# Substitutions in a nanobody designed against a Brevibacillus PH domain protein

The starting design is a 125-residue nanobody whose three binding loops, CDR1 to CDR3, are modelled against a strand and a neighboring helical surface of its target, a bacterial Pleckstrin homology domain-containing protein from Brevibacillus. All structures and effects described here come from computation, and none from experiment.

Target sequence: MDVSRTIQFGPSECTLALSGWRAVIAFENRITMPYRFIKHVQVDSFTPEPGTLRMPGTEIPFSSTYAGRFLYGNDWYFLSFERTNHLLLLDLEGHAKYRKIVVQVENPTEIAVTLQQHLLAQHE

Starting nanobody: QVQLQESGGGLVQAGGSLRLSCAASGHTYSIATTGWFRQAPGKEREFVGAINPLGTYTSYADSVKDRFTISRDNAKNTVYLEMNNLKPEDTAVYYCAATNNVGLRLRRPDDFKYWGQGTQVTVSS

Residues are numbered sequentially along each chain, without an antibody numbering scheme.

In CDR1, Tyr29 hydrogen-bonds to target Ser45 and rests against target Asn85 and His86, while Ser30 hydrogen-bonds to target Asp44. In CDR2, Pro53 and Leu54 cover the target's helical surface around Thr109 and Val113. CDR3 runs along the target strand, with backbone hydrogen bonds from Asn100 to target Val43 and from Val102 to target Val41. Val102 also reaches target Ala112, Val113 and Gln116, and the binder's Leu104 and Arg105 lie against target Leu120.

Every substitution is in the nanobody. Each variant is built on and compared with the current lead, meaning the best design so far.

## p.Ser30Tyr

What happens when the small serine in CDR1 becomes a tyrosine? The substitution is predicted to be harmless, with no clear gain. Ser30's hydrogen bond to target Asp44 gives way to packing against that residue. Tyr30 bonds to target Ser45 while the binder's Tyr29 stops doing so, which suggests an even trade. The starting design remains the current lead.

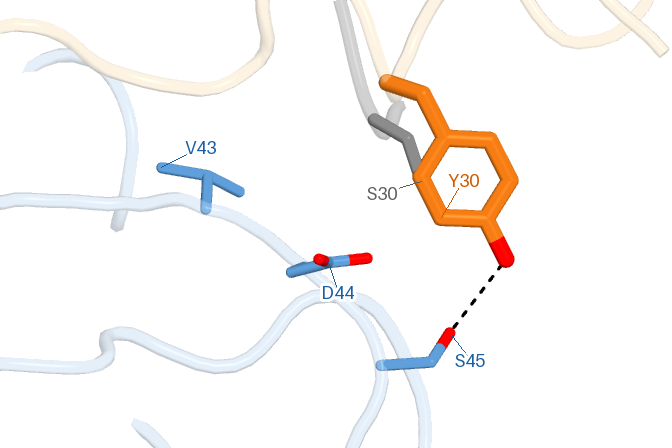
p.Ser30Tyr beside target Val43, Asp44 and Ser45, with the old side chain gray, the new one orange and target residues blue. Dashes in these pictures mark polar contacts in a single prediction; a bond that most other predictions lack is treated as absent in the text.

## p.Asn101Tyr

How does an aromatic ring fare at position 101 of CDR3? It is computed to be neutral. Asn101 only grazes the target strand, whereas Tyr101 lies against target His40 and Gln42. The binder's Asn100 gains a hydrogen bond to target Gln42, but its Ser30 loses the one to target Asp44. There is evidently room for a ring, though the variant is not kept.

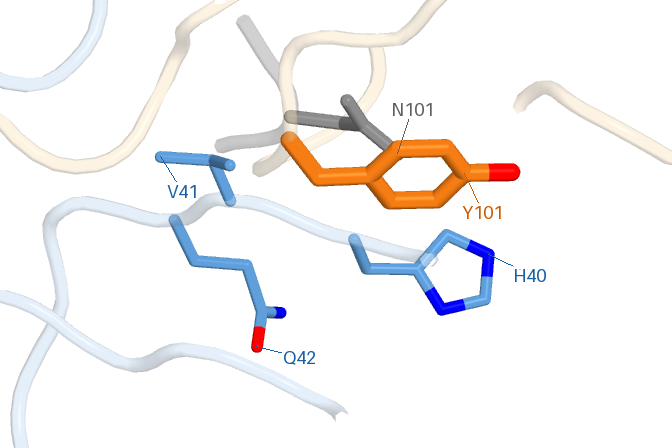
p.Asn101Tyr with target His40, Val41 and Gln42.

## p.Leu54Arg

What does arginine do in place of the CDR2 leucine? This substitution is predicted to be very harmful. Leu54 sits on target Thr109, Glu110 and Val113, and with arginine the nanobody cannot be placed reliably. Although the glutamate offers an opposite charge, the patch probably suits a compact nonpolar side chain better than a long charged one. Leu54 stays.

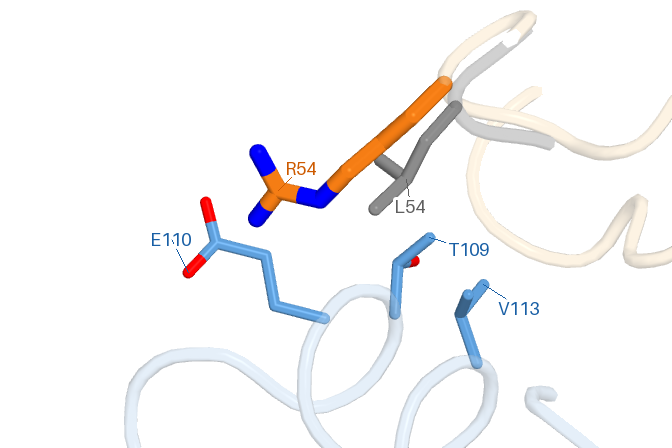
p.Leu54Arg laid onto the earlier design's pose, near target Thr109, Glu110 and Val113.

## p.Val102Phe

What follows from enlarging Val102 to phenylalanine? The change is computed to be strongly favorable. Valine touches target Val41, Ala112, Val113 and Gln116. Phenylalanine keeps the first three, extends to target Gln42 and Val43, and makes a hydrogen bond involving the backbone with target Gln116. The ring probably fills the largely nonpolar space between strand and helix more fully, outweighing losses that include the backbone bond to target Val41. This variant becomes the current lead.

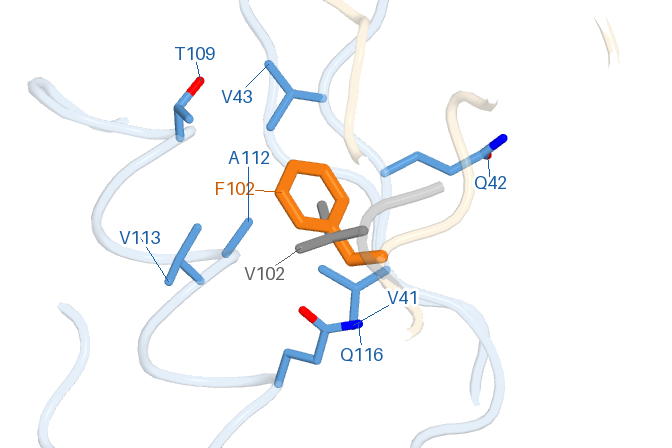
p.Val102Phe among target Val41, Gln42, Val43, Ala112, Val113 and Gln116.

## p.Asn101Leu

With Phe102 in place, what does leucine do next door? It is predicted to be harmless but no more. Asn101 merely brushes target Val41, while Leu101 settles on target His40 and Gln42. As with tyrosine, added contact on this polar stretch brings no clear benefit, and the current lead is unchanged.

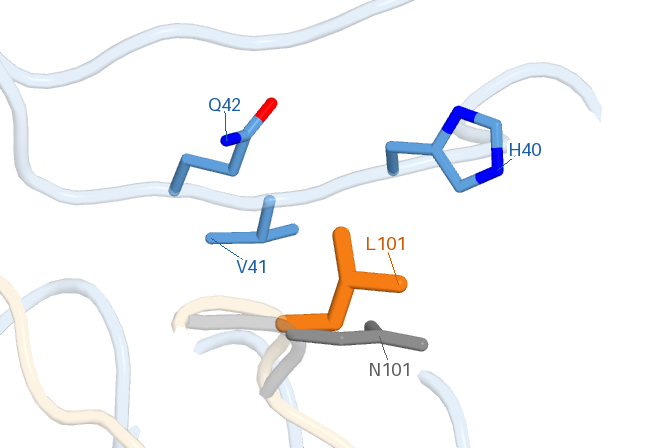
p.Asn101Leu beside target His40, Val41 and Gln42.

## p.Asn100Arg

What is the effect of a positive charge at position 100? The computed effect is negligible. Asn100 has only faint contact with the target strand in the current lead, and Arg100 forms a salt bridge with target Asp44. A surface charge pair may gain little because both partners give up interactions with water. Asn100 is retained.

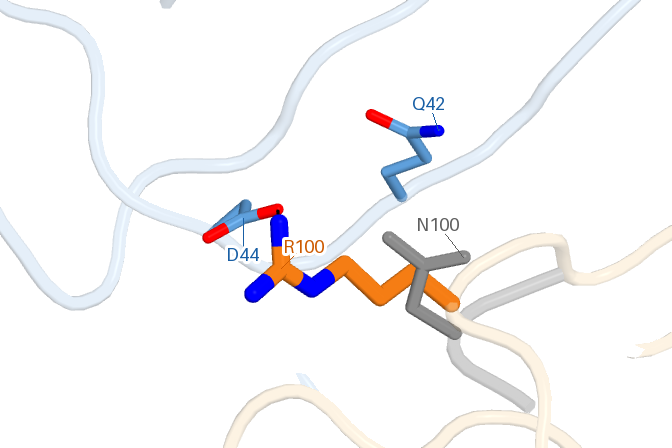
p.Asn100Arg with target Gln42 and Asp44.

## p.Tyr29Leu, p.Ser30Leu and p.Asn100Arg

How does that arginine fare together with two leucines in CDR1? The combination is predicted to be very harmful and is dropped. No dependable pose emerges to replace one in which Tyr29 touches target Val43, Asp44, Ser45 and His86, and Ser30 touches target Asp44. Arg100 alone is tolerated, so suspicion falls on the CDR1 changes or on their interplay with it.

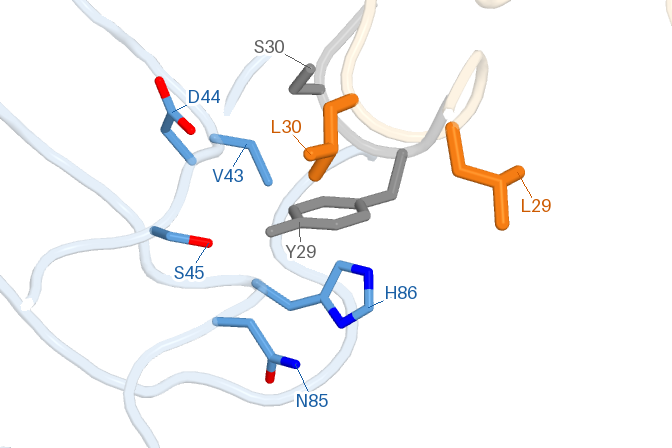
p.Tyr29Leu and p.Ser30Leu near target Val43, Asp44, Ser45 and His86.

## p.Tyr29Leu

What does the leucine at position 29 do by itself? It is computed to be unfavorable, though less so than the triple change. Leu29 keeps the contact with target His86 but loses tyrosine's packing on target Val43 and Asp44 and its hydrogen bond to target Ser45. A shorter side chain with no ring or polar group seems a poorer match for this mostly polar corner. Tyr29 stays.

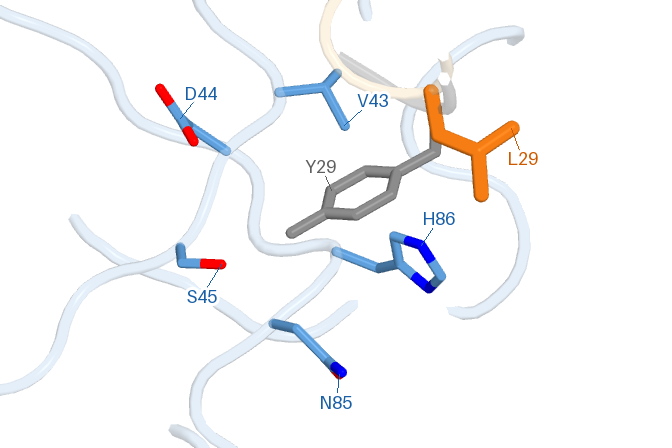
p.Tyr29Leu with target Val43, Asp44, Ser45 and His86.

## p.Asn101Pro

How does CDR3 respond to proline at position 101? The substitution is predicted to be harmful. Pro101 gains contact with target Gln42, where asparagine hardly meets the strand, but the binder's Phe102 pulls away from target Gln42 and Val43. Proline restricts the backbone, which may keep the neighboring ring from seating well. It is not carried forward.

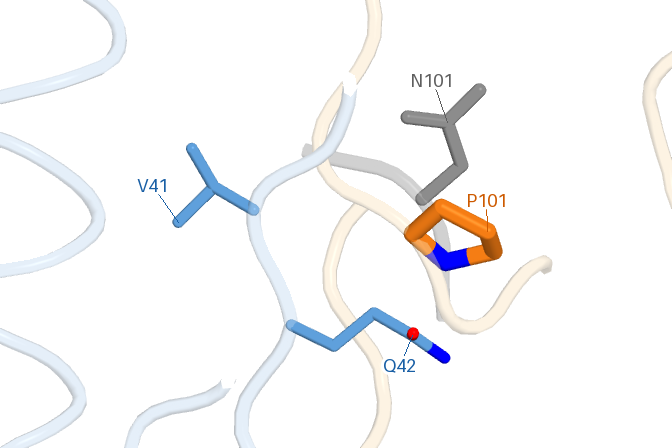
p.Asn101Pro beside target Val41 and Gln42.

## p.Asn52Asp, p.Leu54Asn and p.Phe102Leu

What comes of two polar substitutions in CDR2 combined with leucine at 102? Together they are computed to be strongly unfavorable, and the current lead stands. The model finds no convincing placement. Asn52 only skims target Val113, but Leu54 and Phe102 both pack against it, so reduced nonpolar cover there is a plausible cause. No single substitution can be blamed.

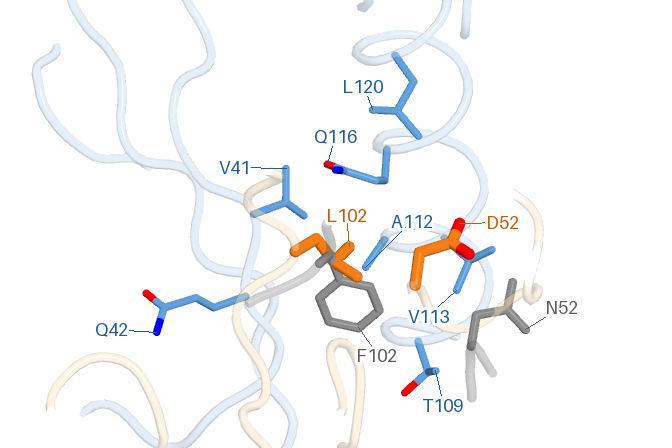
p.Phe102Leu and p.Asn52Asp near target Val41, Ala112, Val113, Gln116 and Leu120.

## p.Tyr29Trp, p.Leu54Asn and p.Phe102Asn

What about a larger ring at 29, with asparagine at both 54 and 102? This variant is predicted to be very harmful and is set aside. Its pose is too uncertain to yield contacts. Two polar amides replace the side chains covering target Val113, which could account for the result, and the effect of tryptophan cannot be separated from theirs.

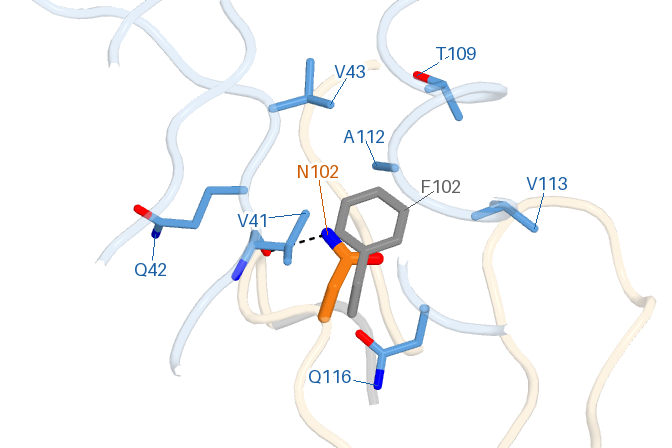
p.Phe102Asn among target Val41, Val43, Ala112, Val113 and Gln116.

## p.Phe102Ile

How does isoleucine compare with phenylalanine at 102? The exchange is computed to be unfavorable. Ile102 makes the backbone hydrogen bond with target Val41 and packs on target Val41, Ala112, Val113 and Gln116, much as the original valine does. It does not reach target Gln42 or Val43, consistent with a less completely filled space. The current lead keeps Phe102.

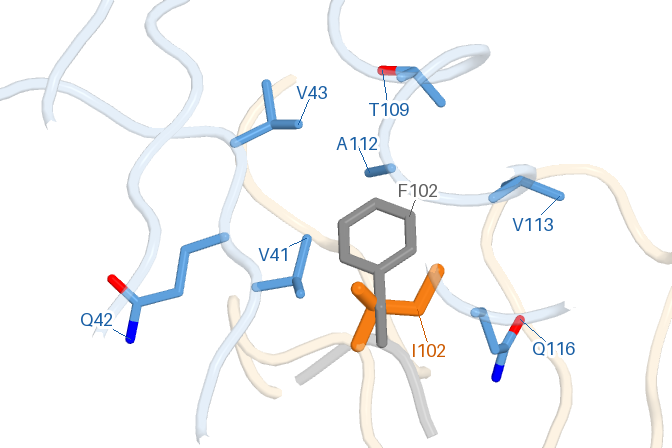
p.Phe102Ile with target Val41, Gln42, Val43, Ala112, Val113 and Gln116.

## p.Ser30Ile

What does a branched nonpolar side chain do at position 30? It is predicted to be helpful, and the variant becomes the current lead. Ser30 and Ile30 both pack on target Asp44, so the contacts do not explain the gain. Serine's hydrogen bond to that residue is already absent in the Phe102 design, so removing the hydroxyl may cost little.

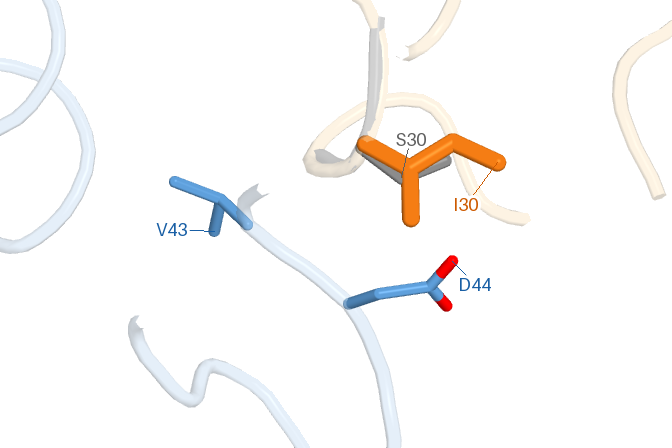
p.Ser30Ile beside target Val43 and Asp44.

## p.Phe102Val

With Ile30 present, what happens if position 102 returns to valine? The reversal is predicted to be harmful. Both residues make the backbone bond with target Val41 and touch target Ala112, Val113 and Gln116, but valine lacks the ring's packing on target Val41 and Val43. Weaker side-chain contact with the strand is the likely reason, and Phe102 remains.

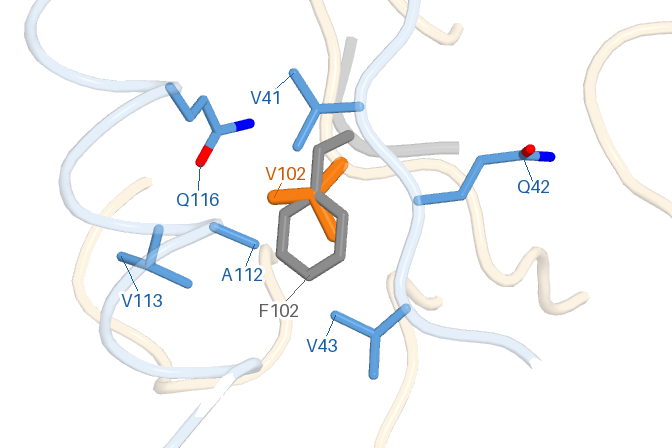
p.Phe102Val among target Val41, Val43, Ala112, Val113 and Gln116.

## p.Tyr29Ser, p.Leu54Ile and p.Arg105Tyr

How does the design respond to one substitution in each loop? The set is computed to be strongly unfavorable and is not kept. No reliable complex is obtained. Serine removes the ring that lies on target Val43, Asp44 and His86, and isoleucine reshapes the side chain facing target Glu110 and Val113. Arg105 has no consistent target contact in the current lead, but none of the three can be cleared or singled out.

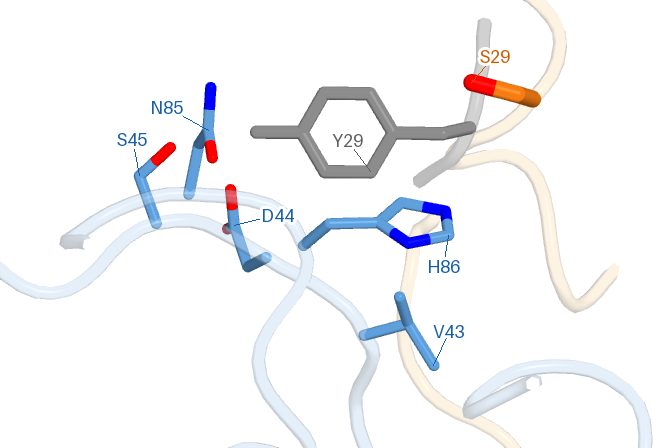
p.Tyr29Ser near target Val43, Asp44, Ser45 and His86.

## p.Phe102Ser

What is the result of serine at 102? It is predicted to be very harmful. Phe102 spans from target Val41 and Val43 to target Ala112, Val113 and Gln116, and with serine the model no longer settles on a trustworthy pose. A small polar side chain presumably leaves this nonpolar space unfilled. The current lead is unchanged.

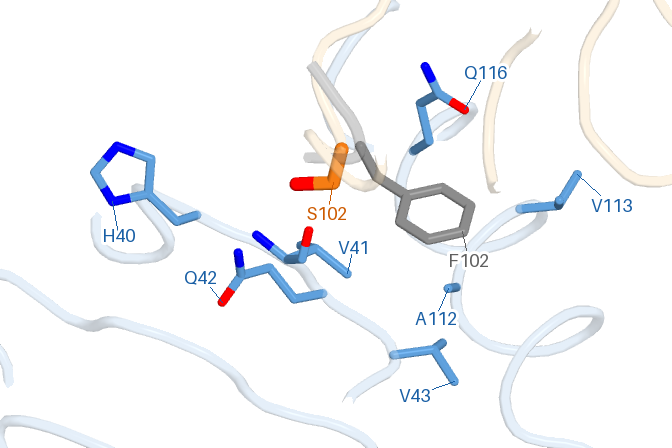
p.Phe102Ser laid onto the earlier design's pose, with target Val41, Val43, Ala112, Val113 and Gln116.

## p.Ala32Leu, p.Asn101Leu and p.Phe102Val

What happens when valine at 102 comes with leucines at 32 and 101? The combination is computed to be favorable and becomes the current lead. Leu101 packs on target His40 and Gln42, which asparagine only grazes. Val102 keeps the backbone bond to target Val41 but gives up the ring's packing on the strand. Elsewhere, the binder's Ile30 gains contact with target His86, its Asn52 bonds to target Gln116, and its Leu54 regains target Thr109, while its Tyr29 and Asn100 lose interactions with target Asp44.

Neither alanine nor leucine at 32 contacts the target consistently, so any effect there is probably indirect, perhaps through loop shape. Valine alone is unfavorable, Leu101 alone is neutral in an earlier design, and Leu32 is untested alone. The gain can therefore be credited only to the set.

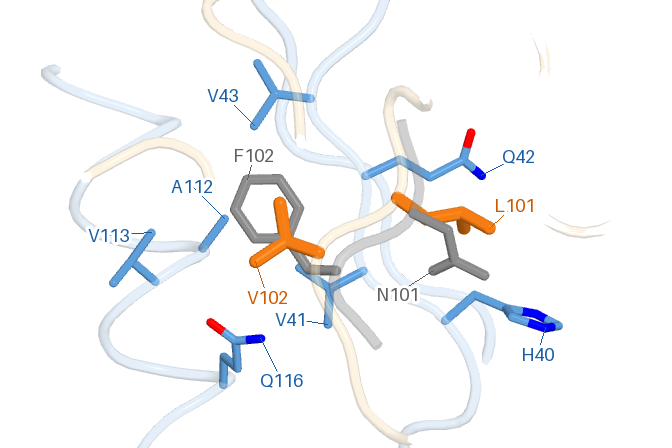
p.Phe102Val and p.Asn101Leu with target His40, Val41, Gln42, Ala112, Val113 and Gln116.

## p.Tyr29His

How does a smaller, polar ring do at position 29? Histidine is predicted to be harmless, without improving the design. Tyr29 packs on target His86 and shares a hydrogen bond with it involving the backbone, while His29 only just reaches it. The contacts do not explain this tolerance, although Ile30 now also touches target His86 in the current lead and may compensate. Tyr29 is kept.

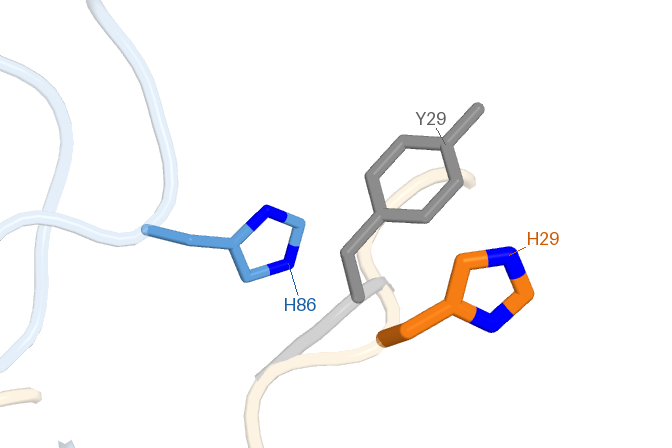
p.Tyr29His beside target His86.

## The resulting design

The best design overall carries p.Ser30Ile, p.Ala32Leu and p.Asn101Leu, with position 102 back at its original valine. It is computed to be far better than the start, with a confidently modelled interface.

Final nanobody: QVQLQESGGGLVQAGGSLRLSCAASGHTYIILTTGWFRQAPGKEREFVGAINPLGTYTSYADSVKDRFTISRDNAKNTVYLEMNNLKPEDTAVYYCAATNLVGLRLRRPDDFKYWGQGTQVTVSS

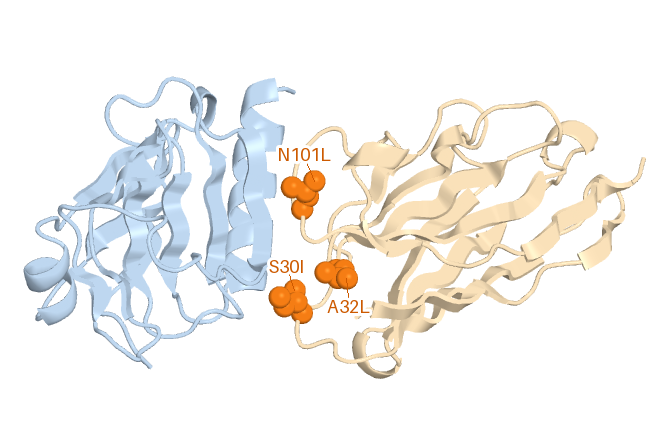
The whole final complex, with the target pale blue, the binder pale orange and the side chains that differ from the start shown as orange spheres.

## What this target wants from a binder

The predictions favor a CDR3 that pairs its backbone with target Val41 and Val43 and places a nonpolar side chain at 102, against target Ala112, Val113 and Gln116. Phenylalanine does best among single changes there, while valine serves well alongside Leu32 and Leu101. Position 101 accepts leucine or tyrosine over target His40 and Gln42, and the binder's Leu104 covers target Leu119, Leu120 and His123.

In CDR2, the favored design keeps Pro53 and Leu54 on target Thr109 and Val113, with Asn52 bonded to target Gln116 and Tyr57 against target Leu120. In CDR1, the predictions favor isoleucine at 30, by target Val43, Asp44 and His86, and tyrosine or histidine at 29.

They argue against serine at 102, arginine at 54, proline at 101 and leucine at 29, and every variant that replaces Leu54 fares much worse. Added contact is not enough in itself, since even a salt bridge to target Asp44 brings no predicted gain.